User: A tyrosine one residue from the end of the chain marks the site on this target, a reverse transcriptase zinc-binding domain-containing protein from Mytilus.

Target: MQKKLKELYIQYRSKIKLTENITLKEIYYEIIGQRKNSITVEEKNKEIEFTNIWTKVAGIKNDIHREFLYKIIHRAVLTGEKQIDRGIRGIDPQCKYCNRQFETFEHLFIDCKELRMFRTYVIQNGQSEDPNFEISKKSLLLVEIKTELIPIIYGYTHTVWACRHFGDTLNLYKLQMKYHKDQEIYRKYN

Starting binder: MKYEDFSEKEQKRVEIAADYQDMTPEEFVESLEKFAEENGVSEKEALKEVFSNSSLMFLLEIMNQ

Backbone model:
Amino acid sequence: MQKKLKELYIQYRSKIKLTENITLKEIYYEIIGQRKNSITVEEKNKEIEFTNIWTKVAGIKNDIHREFLYKIIHRAVLTGEKQIDRGIRGIDPQCKYCNRQFETFEHLFIDCKELRMFRTYVIQNGQSEDPNFEISKKSLLLVEIKTELIPIIYGYTHTVWACRHFGDTLNLYKLQMKYHKDQEIYRKYN
Amino acid sequence: MKYEDFSEKEQKRVEIAADYQDMTPEEFVESLEKFAEENGVSEKEALKEVFSNSSLMFLLEIMNQ
Repeated sequence: MQKKLKELYIQYRSKIKLTENITLKEIYYEIIGQRKNSITVEEKNKEIEFTNIWTKVAGIKNDIHREFLYKIIHRAVLTGEKQIDRGIRGIDPQCKYCNRQFETFEHLFIDCKELRMFRTYVIQNGQSEDPNFEISKKSLLLVEIKTELIPIIYGYTHTVWACRHFGDTLNLYKLQMKYHKDQEIYRKYN
Repeated sequence: MKYEDFSEKEQKRVEIAADYQDMTPEEFVESLEKFAEENGVSEKEALKEVFSNSSLMFLLEIMNQ
């Protein structure tokens, strides 16, 4: 166990240094840099939409929670797929929740069958505030999401992300409890 | 290091990390100290790793085992 923990820490530390210190400015320029020389009416409307998303996330008080949600919005969390794309070697890129699919952002947060019951629980939680609440590509971008639902999206995404290395050892009850804990911590510091 | 020896900014981060682990800040710093020693890094380096965007929960889960 001690040797395994040290190996995991060393691997994890290397991955962290590849992604640390992403700032709000860097995220903004990544989005803009793909479209800076030719702007149509549709592209201008998308910029207004991203500005609204930026304003919503910039209003999050705690920098740790704000930065995590920025990574969710930009699909910048270091999933197995992202690690392979960046040339990181010696990793298992499979989803640990299902052990059948590549760990992509969409699989992890939207499509994984083993997380379906947990997603349904979280959706039902959010529907007390907004009957149209869903977990989708759109809602994870905070598009048309009430401010009151942001803690629920944080609790969901942070729980799924934090538990992913132990996914095949977790049950629905443990995921639900972590979700409530992470949501409470978000509310406490924001 | 003791909790009181961390900067104000670091103390805030210790408080958040401790809450995730159901610990007092003092208990978390003791665990951090042990983890840092076992892995050959400084306590400030370990605390920094806890709060990097990619590591907060993974490192905390390792420490909880």

Reply: That is the target's Y189, in a largely helical site. All structures and binding effects here are computed, not measured, and may be mistaken. Each variant is compared with the incumbent, the best design so far.

User: Binder Q65, the last residue, grazes target L5. How would binding shift with Q65L?

Reply: It would likely weaken greatly. No reliable pose emerges, which so slight a contact does not explain.

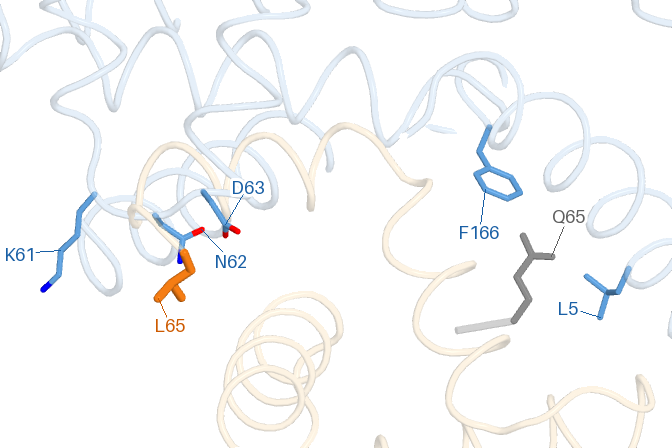
Q65L near target L5 and F166, with the old side chain gray, the new one orange and target residues blue. Dashes in these pictures mark polar contacts in a single prediction; some don't hold up in repeat predictions, and the text doesn't count them.

User: Binder I16 rests against target Y189, and E49 brushes target Y9. Do I16K and E49P together help or hurt?

Reply: They are predicted to hurt badly, leaving no dependable pose. Lysine puts charge into a hydrophobic contact and proline may disrupt the third helix, so either could be responsible.

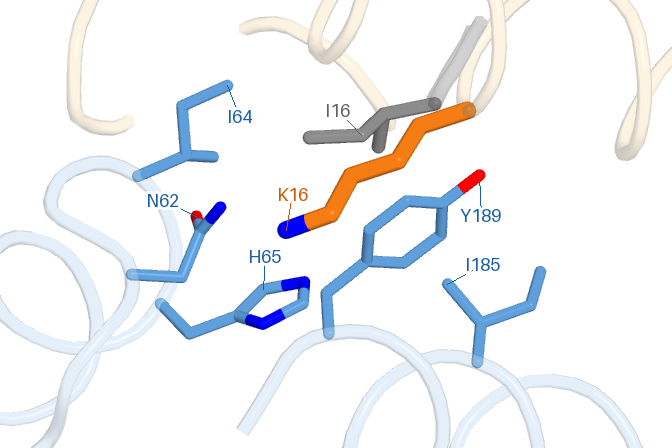
I16K near target I64 and Y189.

User: Binder F58 lies against target Y12 and H165. How does binding shift if F58A accompanies E49K, at that light Y9 contact?

Reply: It shifts far downward in the prediction, with no settled pose. Losing the aromatic ring may matter, but the charge reversal could too.

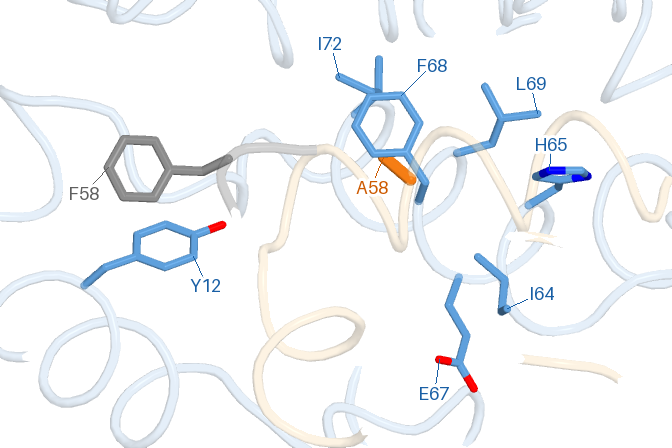
F58A near target Y12 and H165.

User: Would I16K alone, at the contact with target Y189, be worth keeping?

Reply: No, predicted binding declines sharply, and the pose is again uncertain. Lysine suffices without the proline, suggesting that this position needs a hydrophobic side chain.

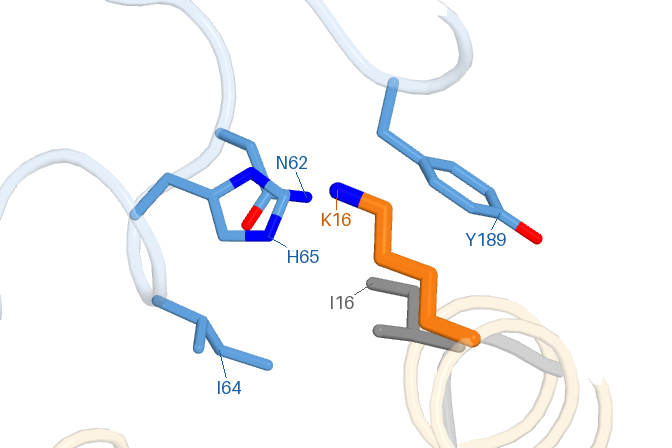
I16K beside target H65 and Y189.

User: Binder Y20 hydrogen-bonds to target Y154 and nestles against H158, D182 and I185, while S55 has no lasting partner. Assume Y20K and S55F are introduced. Is binding predicted to drop?

Reply: Yes, steeply, with no trustworthy pose. Lysine cannot reproduce tyrosine's ring and hydroxyl, though the added bulk at 55 may also contribute.

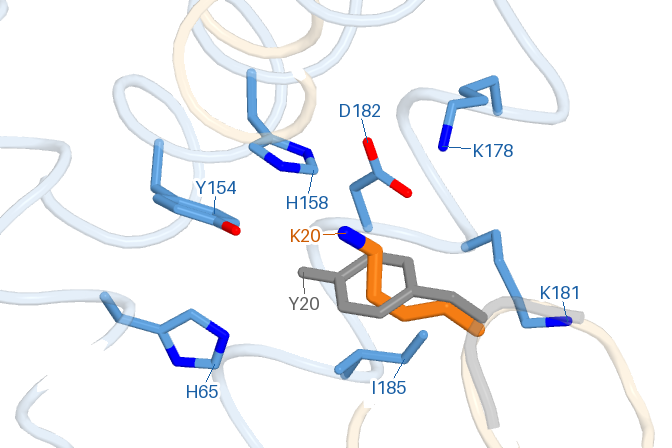
Y20K among target Y154, H158, D182 and I185.

User: Binder F35 leans on target Y9, and E38 has no regular contact. What would F35W with E38D do?

Reply: Binding would probably stay about level. W35 still meets Y9, and D38 skims target Q2. Binder N53 gains a hydrogen bond to target E67, while contacts with target I64 and A162 lapse. Both mutations preserve side-chain character, which may explain the tolerance. Neither is kept.

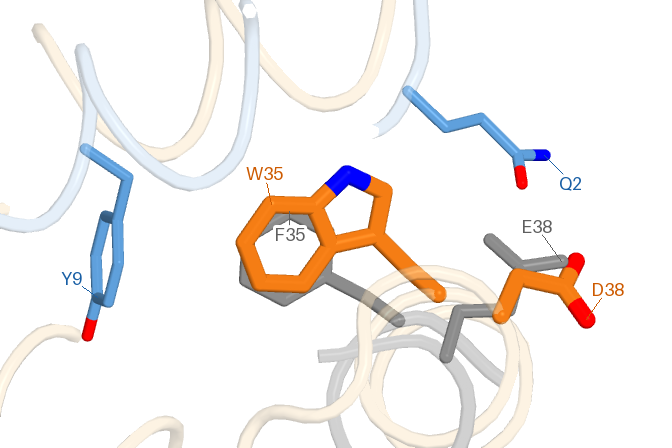
F35W and E38D near target Q2 and Y9.

User: Binder Q21 makes no steady contact either. Does Q21A help or hurt?

Reply: It is predicted to help, and this variant becomes the incumbent. A21 has no partner, but the pose moves: binder N53 meets target I16 and S54 hydrogen-bonds to target H158, while M57 leaves target A162 and E61 leaves F166. The benefit seems indirect, perhaps because alanine favors the first helix.

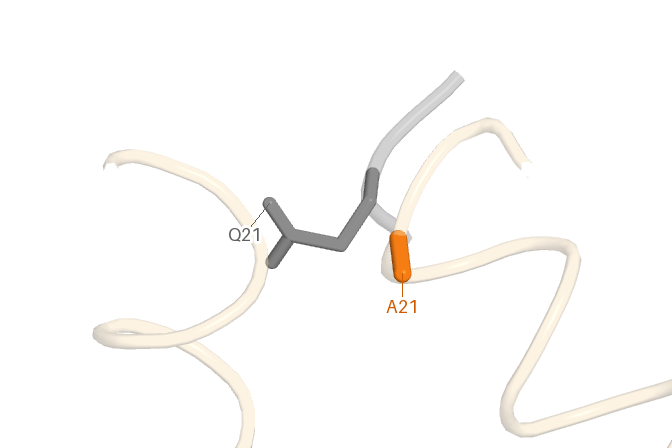
Q21A, with no target residue close enough to draw.

User: Can you tell me how binding shifts, if at all, with E38R, at that partnerless binder position?

Reply: The prediction shifts far downward, without a credible pose. Contacts offer no explanation, though the earlier tolerance of aspartate hints that charge matters.

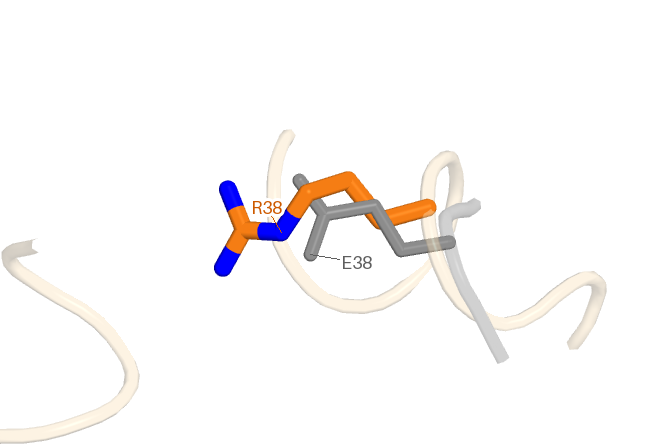
E38R, with no target residue within drawing range.

User: Binder N53 touches target I16, and F58 now sits among target A162, C163, F166, L170 and K178. Would N53Y with F58Q be worth keeping?

Reply: No, predicted binding declines severely and no pose is convincing. Polar glutamine plausibly suits that mostly hydrophobic pocket poorly, but its effect cannot be separated from the tyrosine's.

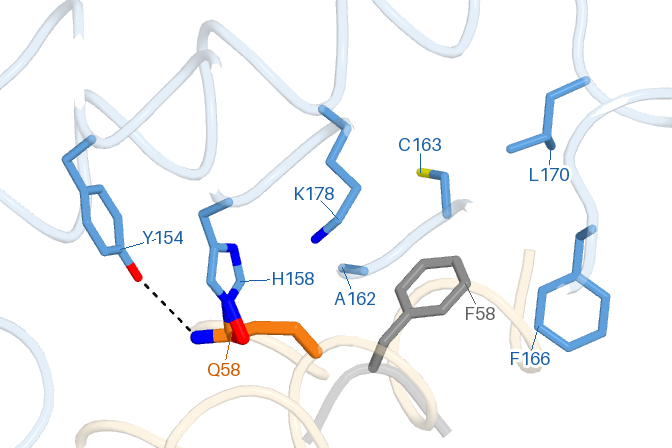
F58Q among target A162, C163, F166 and L170.

User: Binder F51 contacts target I64, and S52 has no stable partner. Assume F51N and S52R are introduced. Is binding predicted to drop?

Reply: No, it is predicted to rise substantially, and both join Q21A in the incumbent. N51 retains I64, while R52 forms a salt bridge with target E67 and a backbone hydrogen bond with target N21. Binder I62 also meets target F166. Arginine's reach and charge may be the reason, though the mutations arrive together.

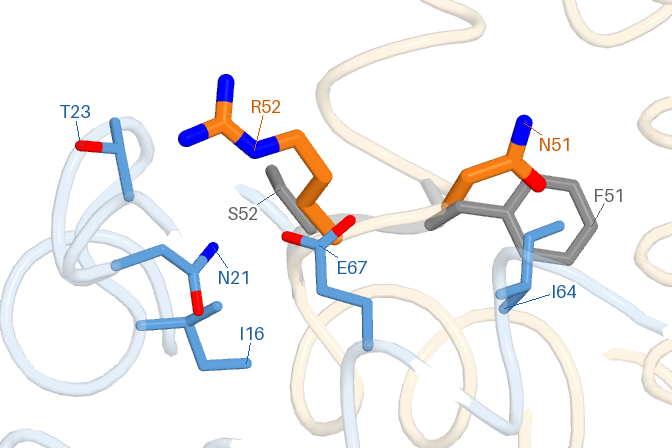
S52R and F51N near target N21, I64 and E67.

User: Binder D19 pairs with target K188, hydrogen-bonds to Y189 and lies against both Y189 and I185. How would binding shift with D19K plus R52M, at the E67 and N21 contacts?

Reply: It would likely weaken drastically, and no clear pose results. Each mutation removes a salt-bridge partner, and K19 might repel K188, so both are suspects.

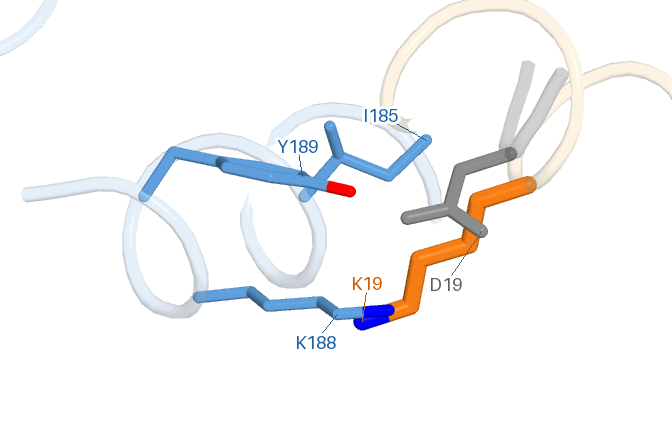
D19K near target I185, K188 and Y189.

User: Does R52D alone, replacing the partner of target E67 and N21, help or hurt?

Reply: It hurts greatly in the prediction. D52 holds no steady contact, presumably being too short and sharing E67's charge. This supports a role for arginine in the earlier gain.

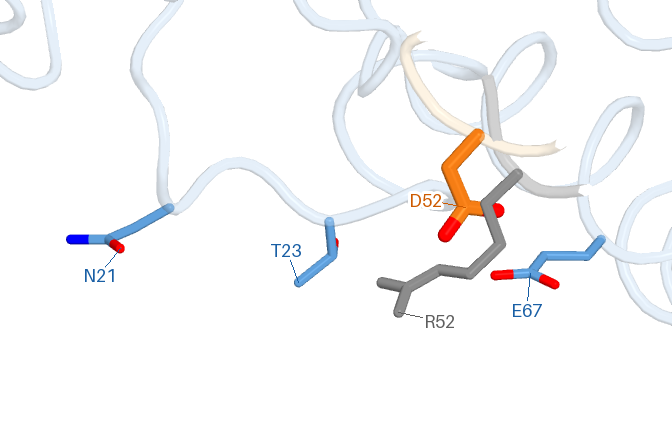
R52D near target N21, T23 and E67.

User: Binder K12 has no consistent partner, and I16 still rests on target Y189. How does binding shift with K12E and I16L?

Reply: It shifts upward in the prediction, and the incumbent takes both. E12 grazes target N62 and Y189. L16 fits against target I64 and Y189, with a backbone hydrogen bond to the latter. Binder K9 gains a salt bridge to target D63, and M63 reaches target M1. Leucine keeps the hydrophobic character that lysine lacks, but neither mutation can claim sole credit.

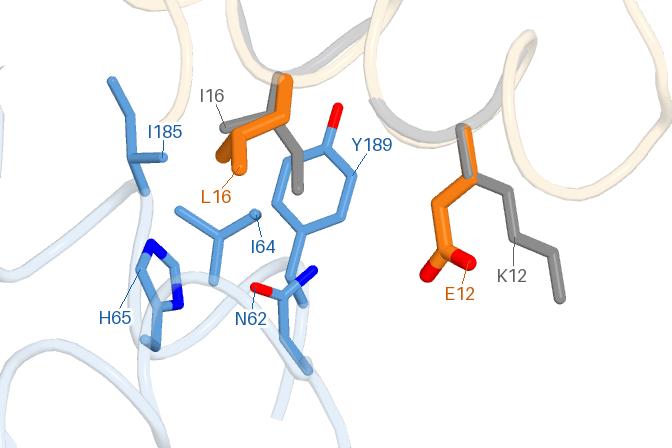
I16L and K12E near target N62, I64 and Y189.

User: Binder Y20 now hydrogen-bonds to target H65, Y154 and, through backbone, K181, and lies against H158, D182 and I185. Binder S54 hydrogen-bonds to target H158 and touches A162. Would Y20Q with S54F be worth keeping?

Reply: No, predicted binding falls heavily, with no reliable pose. Glutamine lacks the ring, and phenylalanine may crowd a spot suited to serine. Either could account for it.

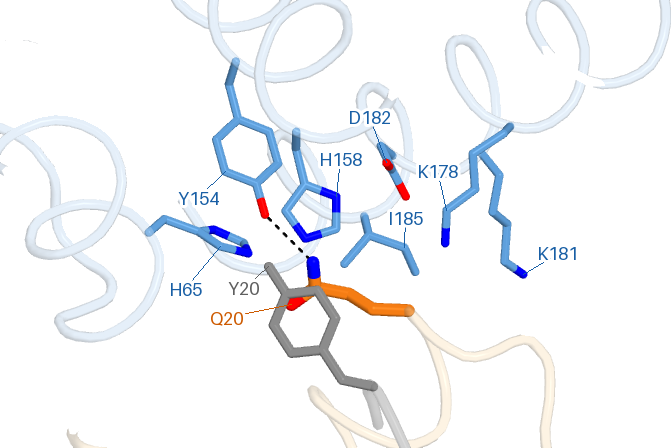
Y20Q among target H65, Y154, H158 and I185.

User: Binder F35 now only brushes target Y9, while M63 lies against target M1 and Y9. Assume F35D and M63I are introduced. Is binding predicted to drop?

Reply: Yes, by a lot. The pose moves, with D35 skimming target K6, Y9 and I10, and I63 meeting target F166. Despite some new contacts, binder R13 loses target I64 and D19 loses its packing on Y189. Swapping an aromatic for a charge might unsettle the binder's fold, but neither mutation is isolated.

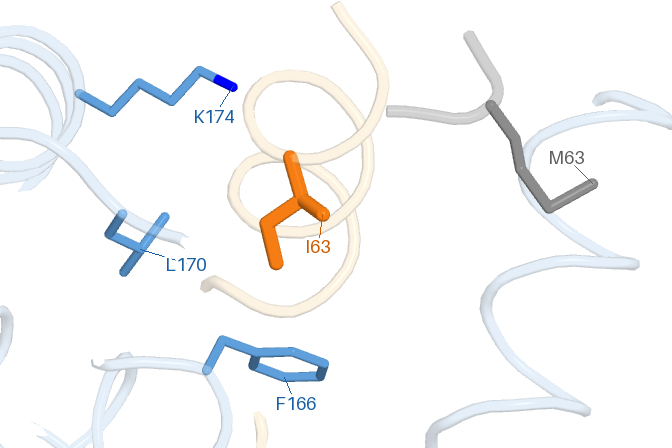
M63I near target F166, L170 and K174.

User: Binder R13 forms a salt bridge with target D63 and leans on I64, while L56 grazes target I16. What would R13L with L56W do?

Reply: Binding would probably weaken sharply, and no pose is dependable. Leucine cannot pair with D63, and tryptophan may be too bulky. Their shares are unknown.

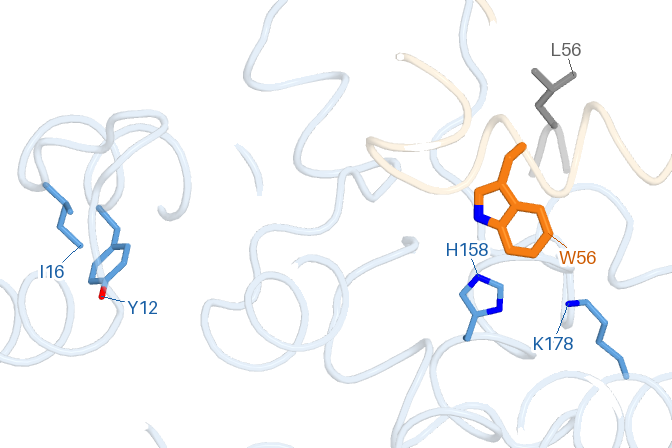
L56W near target Y12, I16 and H158.

User: Binder E61 has salt bridges to target K178 and K181 but sits near the like-charged D182. Does E61W help or hurt?

Reply: It is predicted to hurt. W61 spreads over target K174, M177, K178 and K181, and binder R13 loses target I64. The added packing apparently does not repay the lost salt bridges.

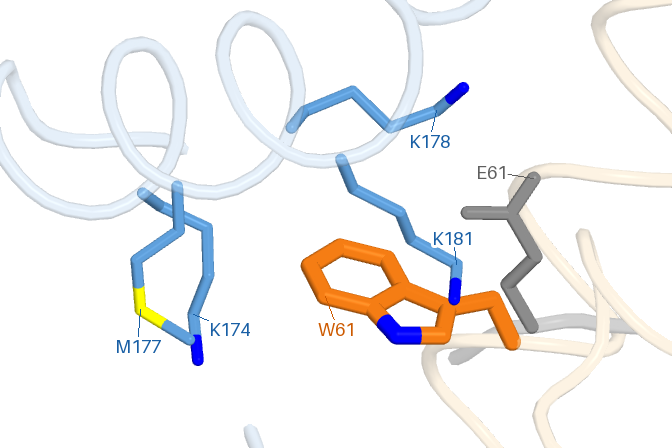
E61W near target K174, M177, K178 and K181.

User: Binder N51 sits against target I64. How does binding shift with N51G?

Reply: It shifts downward in the prediction. G51 hardly reaches I64. Binder S55 loses its hydrogen bond to target A162's backbone, and M63 leaves target M1. Glycine probably offers too little surface and may loosen the helix.

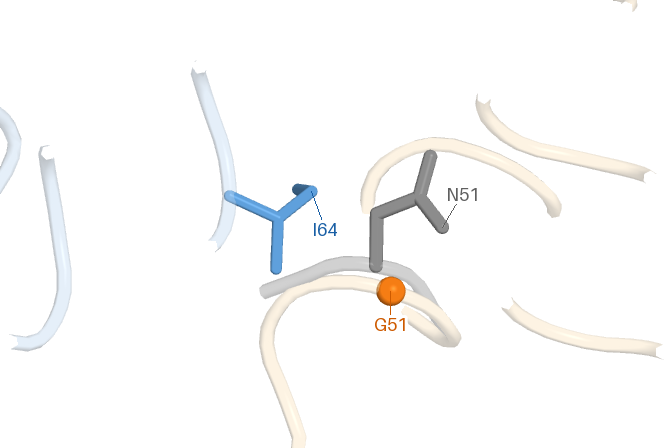
N51G beside target I64.

User: Which design comes out best, and what does this target want?

Reply: The best carries K12E, I16L, Q21A, F51N and S52R. It is predicted to bind far better than the start, with a confidently modelled interface.

Final binder: MKYEDFSEKEQERVELAADYADMTPEEFVESLEKFAEENGVSEKEALKEVNRNSSLMFLLEIMNQ

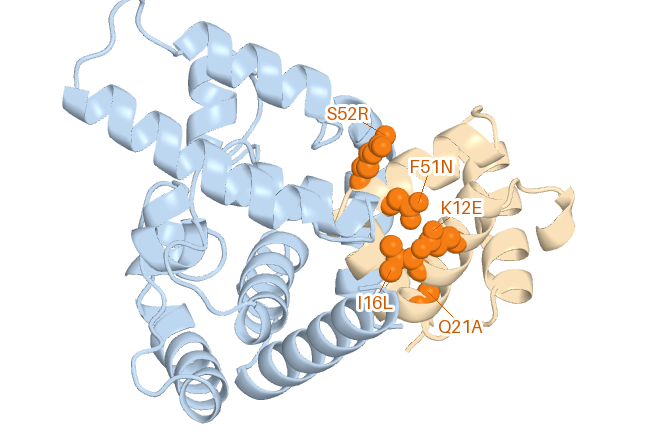
The final complex, with the target pale blue, the binder pale orange and side chains that differ from the start as orange spheres.

The predictions favor a hydrophobic residue at binder position 16 against target Y189 and I64, arginine at 52 facing target E67, an acid at 61 for target K178 and K181, and a side chain at 51 that reaches target I64. Alanine at 21 appears to help indirectly.

Less certainly, since they change only in paired mutations, the predictions favor keeping binder R13 for target D63, D19 for target K188, Y20 between target Y154 and H158, a small polar S54 at target H158, and an aromatic F58 by target F166 and L170. They disfavor lysine at 16, aspartate at 52, glycine at 51 and trading the salt bridges at 61 for bulk. E38R and Q65L also warn that positions with little or no contact can carry large predicted costs.